Scientist: The target is a DUF1934 domain-containing protein from Brevibacillus.

Target sequence: MQDVLLDLHSKQRSGGQLEEVTQRYHSKAVAKPSGWFFSYHESIGDVGEVRTVLKISDAEVTILRQGSLEMKQRFQSGVSTESIYHSPFGRFRMKVHTRRMQVTKEGNRPTAVDISYQLWLNDAYVGEVDLAFQLDWR

Starting nanobody, numbered sequentially: EVQLVESGGGLVQPGGSLRLSCAASGYTLGGKINGWYRQAPGKGREFVAAIFSETNKNYADSVKGRFTISRDNSKNTVYLQMNSLRAEDTAVYYCAALRISANPALYWGQGTQVTVSS

A model of the two together, with the target as the first chain:
Amino acid sequence: MQDVLLDLHSKQRSGGQLEEVTQRYHSKAVAKPSGWFFSYHESIGDVGEVRTVLKISDAEVTILRQGSLEMKQRFQSGVSTESIYHSPFGRFRMKVHTRRMQVTKEGNRPTAVDISYQLWLNDAYVGEVDLAFQLDWR
Amino acid sequence: EVQLVESGGGLVQPGGSLRLSCAASGYTLGGKINGWYRQAPGKGREFVAAIFSETNKNYADSVKGRFTISRDNSKNTVYLQMNSLRAEDTAVYYCAALRISANPALYWGQGTQVTVSS
């Protein structure tokens, strides 16, 4: 496994409000035939930790969270995907429509992922999200 | 810093009503999942109600038909209207907020006591 710094930047537009988040994580990276896997931990407010895996391949990016929250988001340009979001407030059916996904690579290593997507919970529109990961392989 | 501050708790007779409020600062409640948990003495926290939108609300079976969750985004406040209160509703009620899809975050208030007693 290799240590990689993972910078996350997200912008969410909901009901005329913009929310912007920037975070840095220390991840462990592993190459597999299906793509690169980046594992890291997220602290979720006051409550506890979530183990997160970011899977990156040329055509698909997946975020898997397990712990205080359980979710799987799969991104593929032009595709709508559905999953169950398990939270302390119950289960929500999450729909994601990926408008655009771009993976930037240096050689065989991803260095950036940029995703633009729309989000629904239980058929109610949440908003639009621009999500960016930067991967520093040092 | 994010703060969730509950208010509106107190002593009420069985069959009575209370309205709890949860005001947020440092955090915008609109576009997130907001909710209430409660904890009776000697018991674990129990889910009560959650709201994402006016058409997307969840309730525990024990409170359906008696409690109503709502949110006023202009006041950055979530409410729990509690009607037909029973002794078993006695608990500390905690407000919570969950940010979705961006970097997730879950925040809790300090709690407000509700006591239902004749």

All structures and binding outcomes here are computed, with each outcome resting on how a predicted interface scores.

What does A96Q/R99E do in the nanobody's CDR3?

Colleague: It is predicted to weaken binding greatly, so the starting design remains the incumbent. Q96 rests against target F89, as the alanine does. R99 forms a salt bridge with target E19, whereas E99 puts two negative charges close together. Repulsion is a likely cause, though the bulkier glutamine may contribute.

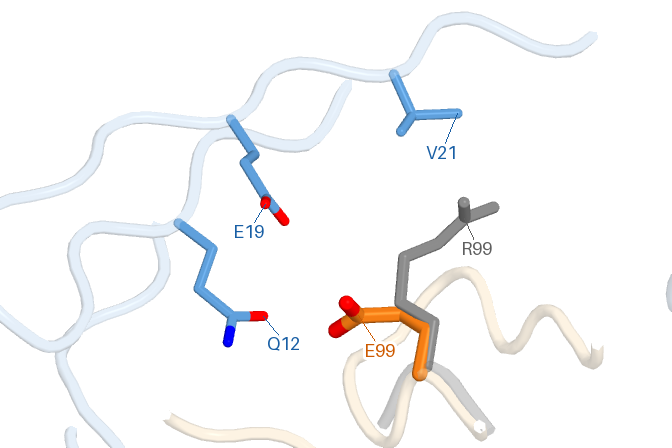
R99E is shown with target Q12, E19 and V21, with the old side chain gray, the new one orange and target residues blue. Only one of the repeated predictions is pictured each time, with dashes for its possible hydrogen bonds; the description keeps to bonds found in a majority of the models.

Scientist: What about G31N, in CDR1?

Colleague: That is predicted to strengthen binding, and the mutant becomes the incumbent. The glycine only grazes target Q12, S14 and V126. Asparagine supplies an amide that lies against S14 and hydrogen-bonds to it. This polar pairing seems to outweigh the loss of contact between binder P104 and target I44.

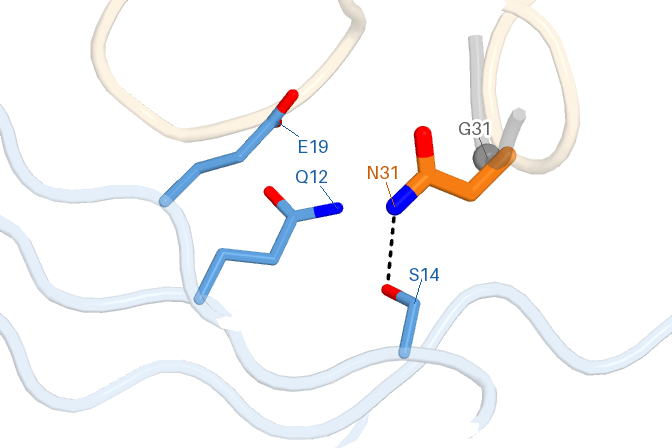
G31N is shown with target Q12, S14 and E19.

Scientist: And S101G/N103P, in CDR3?

Colleague: The pair is superior by the score and is carried forward. Position 101 makes little contact as either serine or glycine. P103 keeps the asparagine's packing against target L8 and V21 but gives up its hydrogen bond to target S10. The backbone of binder A102 now bonds to S10 instead of target R65, and binder Y107 meets target D46. A flexible glycine and a rigid proline may together settle the loop, but their effects can't be separated.

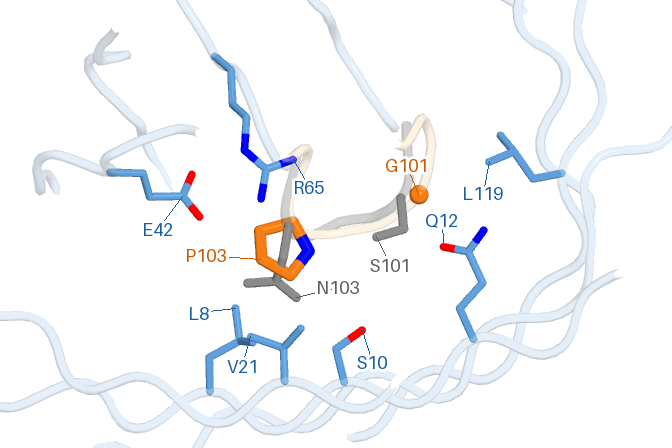
S101G and N103P are shown with target L8, S10, Q12, V21 and R65.

Scientist: How does N58Y/L98P fare, across CDR2 and CDR3?

Colleague: It is predicted to be very damaging, and the incumbent stays. Y58 leans on target F92 but loses the asparagine's hydrogen bond to the backbone of target F89. L98 touches both Y85 and F89 on the target, while proline reaches only F89 and restricts the loop's backbone. Binder K32 also loses its salt bridge to target E19. Either mutation could be responsible.

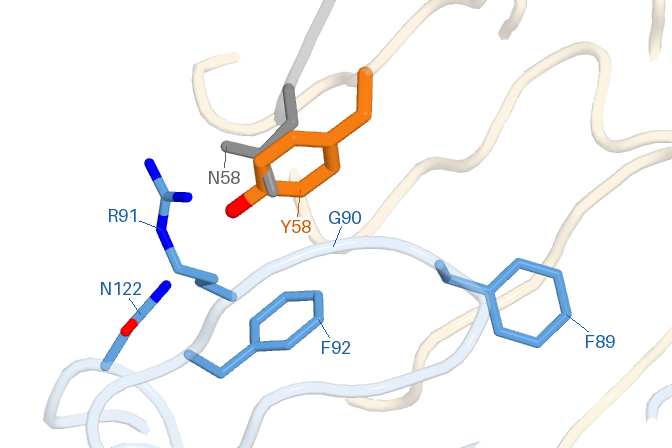
N58Y is shown with target F89, G90, F92 and N122.

Scientist: Suppose we take I33F/F52A, in CDR1 and CDR2.

Colleague: Binding is predicted to weaken, so neither is kept. I33 sits against target F89, F92 and L121, and phenylalanine retains only the first two. F52 covers target L121, A124 and V126, whereas alanine merely brushes target N122. The nanobody shifts, and framework Y37 loses its hydrogen bond to the backbone of target P88. A larger residue at 33 apparently can't replace the hydrophobic cover removed at 52.

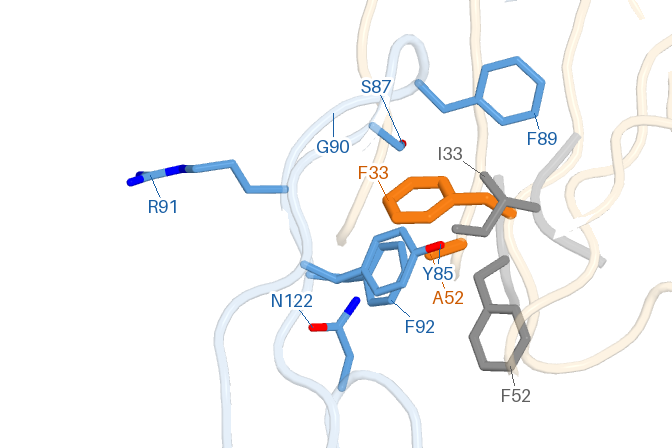
I33F and F52A are shown with target F89, F92 and N122.

Scientist: What happens with G35N, in CDR1?

Colleague: That mutant is far inferior by the score and is dropped. Glycine hardly contacts target F89, and asparagine presses against it. Binder W108 also reaches F89, but binder I33 and A50 lose their contact with it, and N58 loses its hydrogen bond. I infer that glycine leaves room for the ring, and a polar side chain there disturbs its seating.

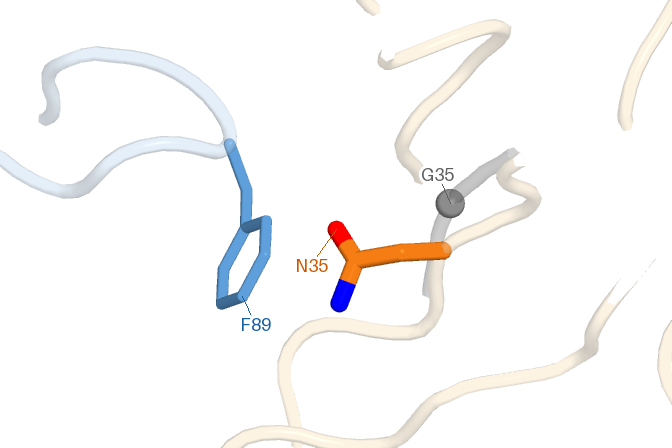
G35N is shown with target F89.

Scientist: And N56D, in CDR2?

Colleague: It is predicted to be tolerated, with no clear gain, so the incumbent stands. Aspartate keeps the hydrogen bond to target N122, although the packing against it goes. Both side chains can accept a hydrogen bond, which may explain the tolerance. Elsewhere, binder I100 gains a backbone bond to target Q12, while binder L106 loses one to target D46.

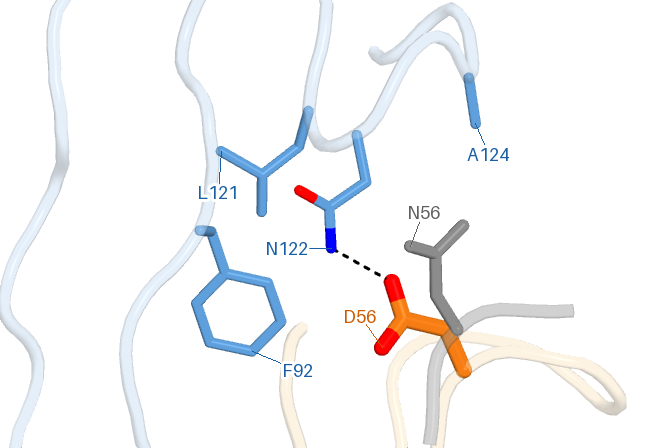
N56D is shown with target F92, L121, N122 and A124.

Scientist: What does T28Q/F52M do, in CDR1 and CDR2?

Colleague: The prediction is weaker binding, and we keep the incumbent. Position 28 lies against target Q17 either way. M52 holds on to target L121 and adds F92, but leaves A124 and V126. A broad ring may cover that hydrophobic patch better than a flexible chain, though both mutants that replace F52 carry a second mutation.

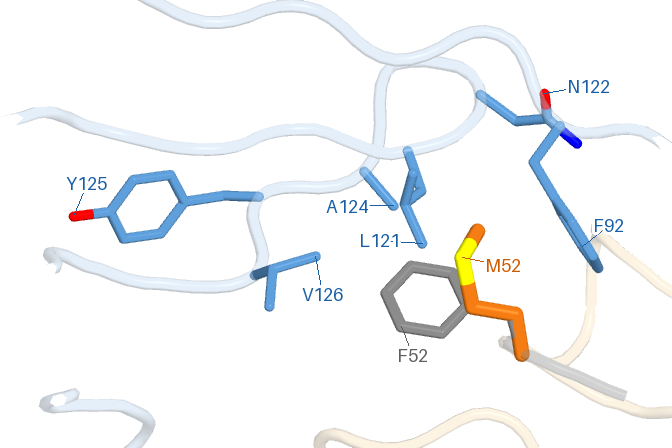
F52M is shown with target F92, L121, A124 and V126.

Scientist: How about T28P/G101A, in CDR1 and CDR3?

Colleague: This is predicted to be advantageous, and it becomes the incumbent. P28 keeps the contact with target Q17. Like the glycine, A101 lightly touches target Q12 and L119, and it also approaches M71, Q73 and Y117. Binder I100 gains a backbone hydrogen bond to target Y85, binder P104 reaches M71, and binder A102 trades target L131 for V129. Both mutations reduce backbone freedom, which may steady the loops, but neither can take the credit alone.

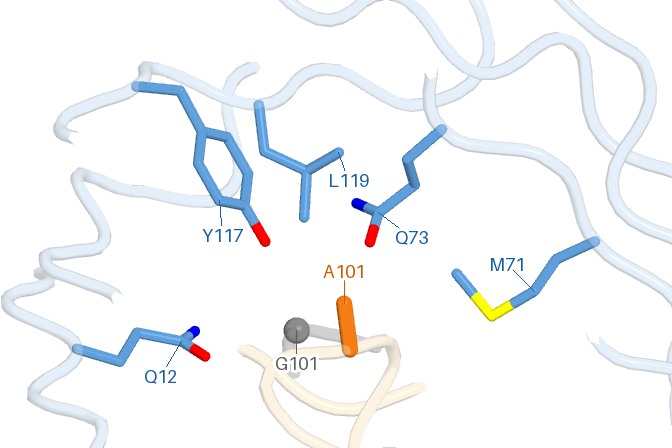
G101A is shown with target Q12, M71, Q73, Y117 and L119.

Scientist: Next is A102N, in CDR3.

Colleague: Predicted binding is essentially unchanged, so alanine stays. Asparagine keeps the backbone bond to target S10 and the contact with V129. It adds hydrogen bonds to target Q73 and Y117 and packs against Y117 and L131, but binder R99 loses its salt bridge. Burying an amide costs it its bonds to water, so the new bonds may bring little net benefit.

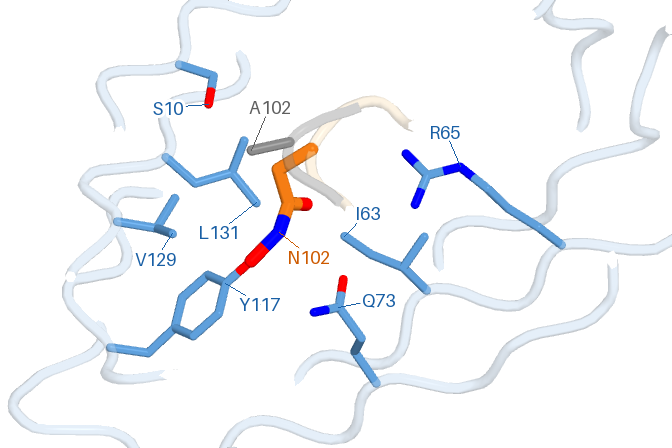
A102N is shown with target S10, Q73, Y117, V129 and L131.

Scientist: What about R99Y, in the same loop?

Colleague: By the score it is inferior, and arginine is retained. Tyrosine lies against target Q12 but cannot form the salt bridge to target E19. Binder N31 picks up a hydrogen bond to E19, while I100 loses its backbone bond to target Y85. Arginine probably suits both the nearby acid and the shape of this loop.

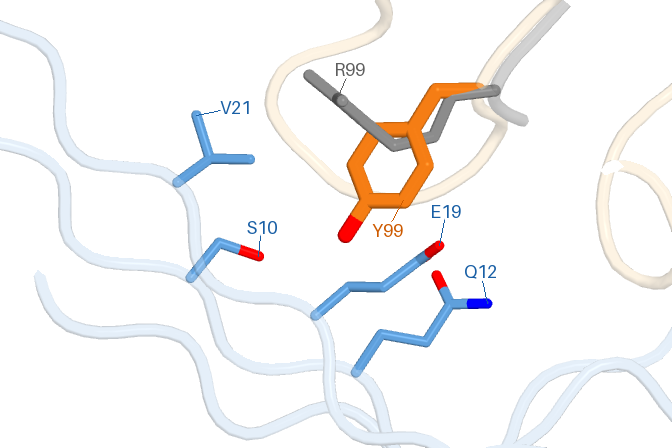
R99Y is shown with target S10, Q12, E19 and V21.

Scientist: And the two together, R99Y/A102N?

Colleague: The combination is predicted to weaken binding and is set aside. Y99 contacts target Q12 and E19 with no charge pairing. N102 hydrogen-bonds to target R65, Q73 and Y117, yet binder I100 again loses its bond to target Y85. Given the single mutants, tyrosine is the likelier liability, and the extra hydrogen bonds don't rescue it.

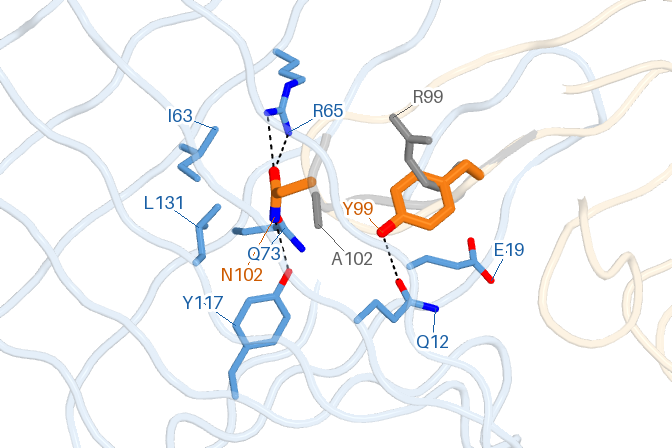
R99Y and A102N are shown with target Q12, E19, R65, Q73 and Y117.

Scientist: What if A102N is paired with a CDR1 mutation, as G30A/A102N?

Colleague: That is predicted to be damaging, so the incumbent holds. Position 30 has no lasting target contact as glycine or alanine. N102 bonds to target R65, Q73 and Y117 through its side chain, and to S10 and Q12 through its backbone. However, it leaves target V129, while binder P104 parts from target M71 and binder Y107 from target D46. The polar gains may come at the expense of the loop's packing.

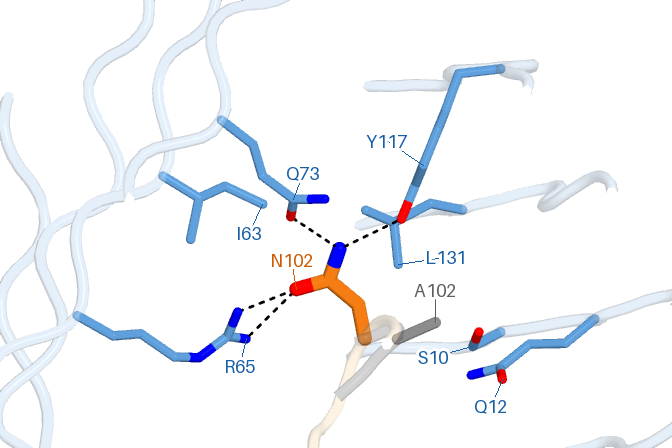
A102N is shown with target S10, Q12, R65, Q73 and Y117.

Scientist: How does A96V/I100D fare in CDR3?

Colleague: A large loss of binding is predicted, and both are discarded. V96 still meets target F89. I100 nestles against target Y85, L121 and V126, whereas aspartate loses V126 and the backbone bond to Y85. A charge on that hydrophobic surface is probably costly, although valine might also crowd F89.

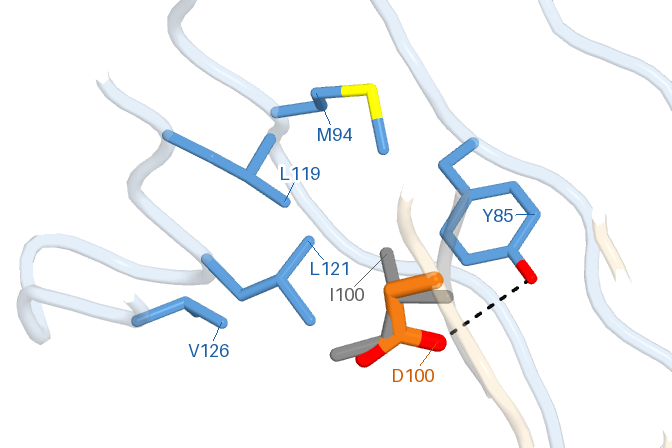
I100D is shown with target Y85, L121 and V126.

Scientist: And I33L, in CDR1?

Colleague: It comes out inferior by the score, so isoleucine stays. Leucine touches the same target residues, F89, F92 and L121, so the local contacts don't explain the result. Further away, binder L106 and Y107 lose their hold on the target loop at G45 and D46. The different branching may alter how the nanobody sits.

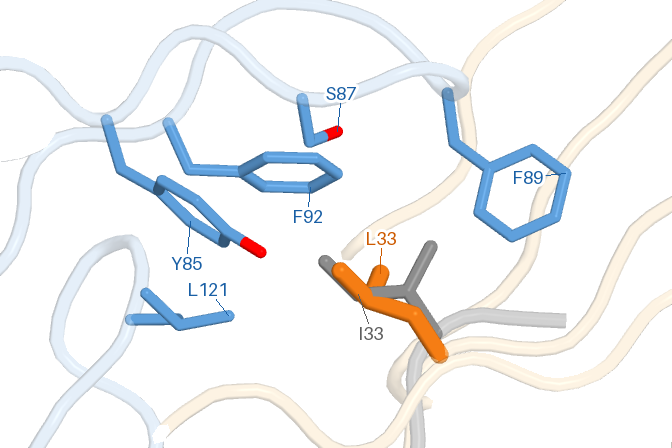
I33L is shown with target F89, F92 and L121.

Scientist: What does G30A do by itself?

Colleague: It is predicted to be tolerated but offers no advantage, so the incumbent is unchanged. Neither residue makes a persistent contact with the target. G30A and A102N are thus each about neutral alone yet unfavorable together, and the contacts give no clear link between them.

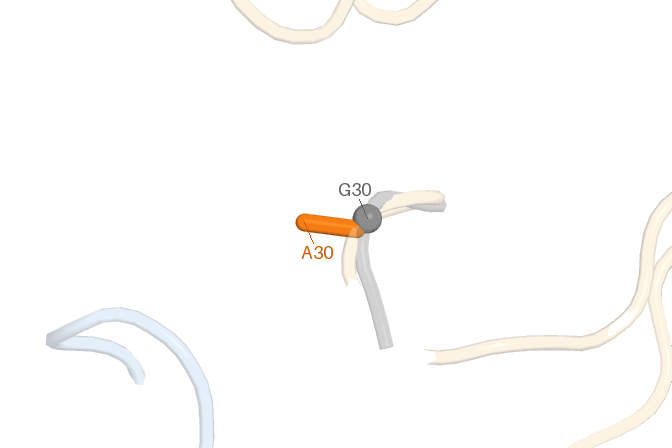
G30A is shown with no target residue close enough to draw.

Scientist: And R99Y/P104L, in CDR3?

Colleague: That is predicted to weaken binding severely and is not kept. Y99 lies against target Q12 and V21, again without the salt bridge. L104 keeps the proline's contacts with target R65 and L69 but swaps M71 for I44, and binder I100 comes away from target Y85. The drop exceeds that of R99Y alone, suggesting that proline helps shape the loop, at least alongside Y99.

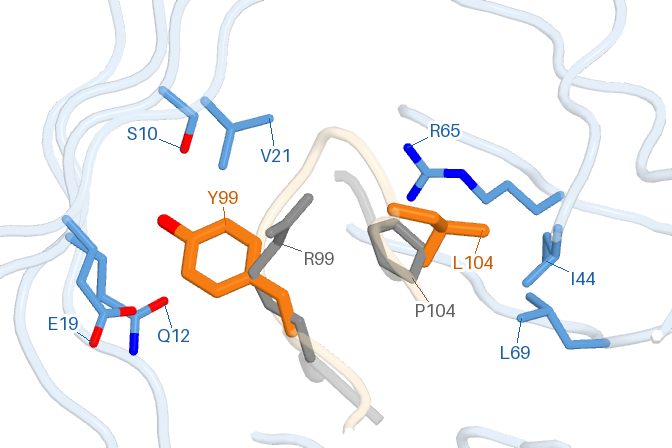
R99Y and P104L are shown with target Q12, E19, V21, I44, R65 and L69.

Scientist: Which design is best overall?

Colleague: The incumbent, which carries T28P/G31N/S101A/N103P relative to the start. It is predicted to bind far more strongly, and its modelled interface is a confident one.

Final sequence: EVQLVESGGGLVQPGGSLRLSCAASGYPLGNKINGWYRQAPGKGREFVAAIFSETNKNYADSVKGRFTISRDNSKNTVYLQMNSLRAEDTAVYYCAALRIAAPPALYWGQGTQVTVSS

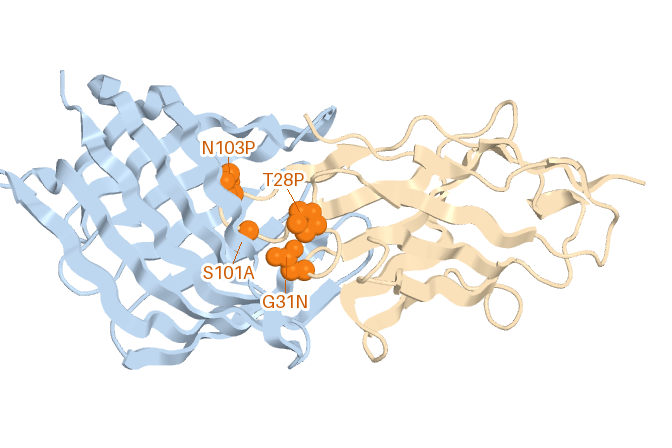
The final complex is shown with the target pale blue, the binder pale orange and side chains that differ from the start as orange spheres.

Scientist: So what does this target want from a binder?

Colleague: The predictions favor a hydrophobic seat for target F89, built from binder I33, Y37, F47, A50, A96, L98 and L106, with G35 leaving room. Binder Y37 and N58 hydrogen-bond to the backbone of that target loop. The neighboring target surface of Y85, F92, L121 and V126 suits binder I33, an aromatic ring at 52 and a nonpolar residue at 100.

Around that core, they favor an amide at binder 31 for target S14, positive charges at 32 and 99 near target E19, and a hydrogen-bond acceptor at 56 for target N122. In CDR3, the best design has small residues at 101 and 102, then prolines at 103 and 104 against target L8, V21, L69 and M71.

The predictions argue against filling position 35, replacing R99, or even swapping I33 for leucine. With less certainty, they disfavor a charge at 100 and the loss of F52 or P104. Extra hydrogen bonds alone are no assurance of stronger predicted binding, and mutations tolerated separately need checking together.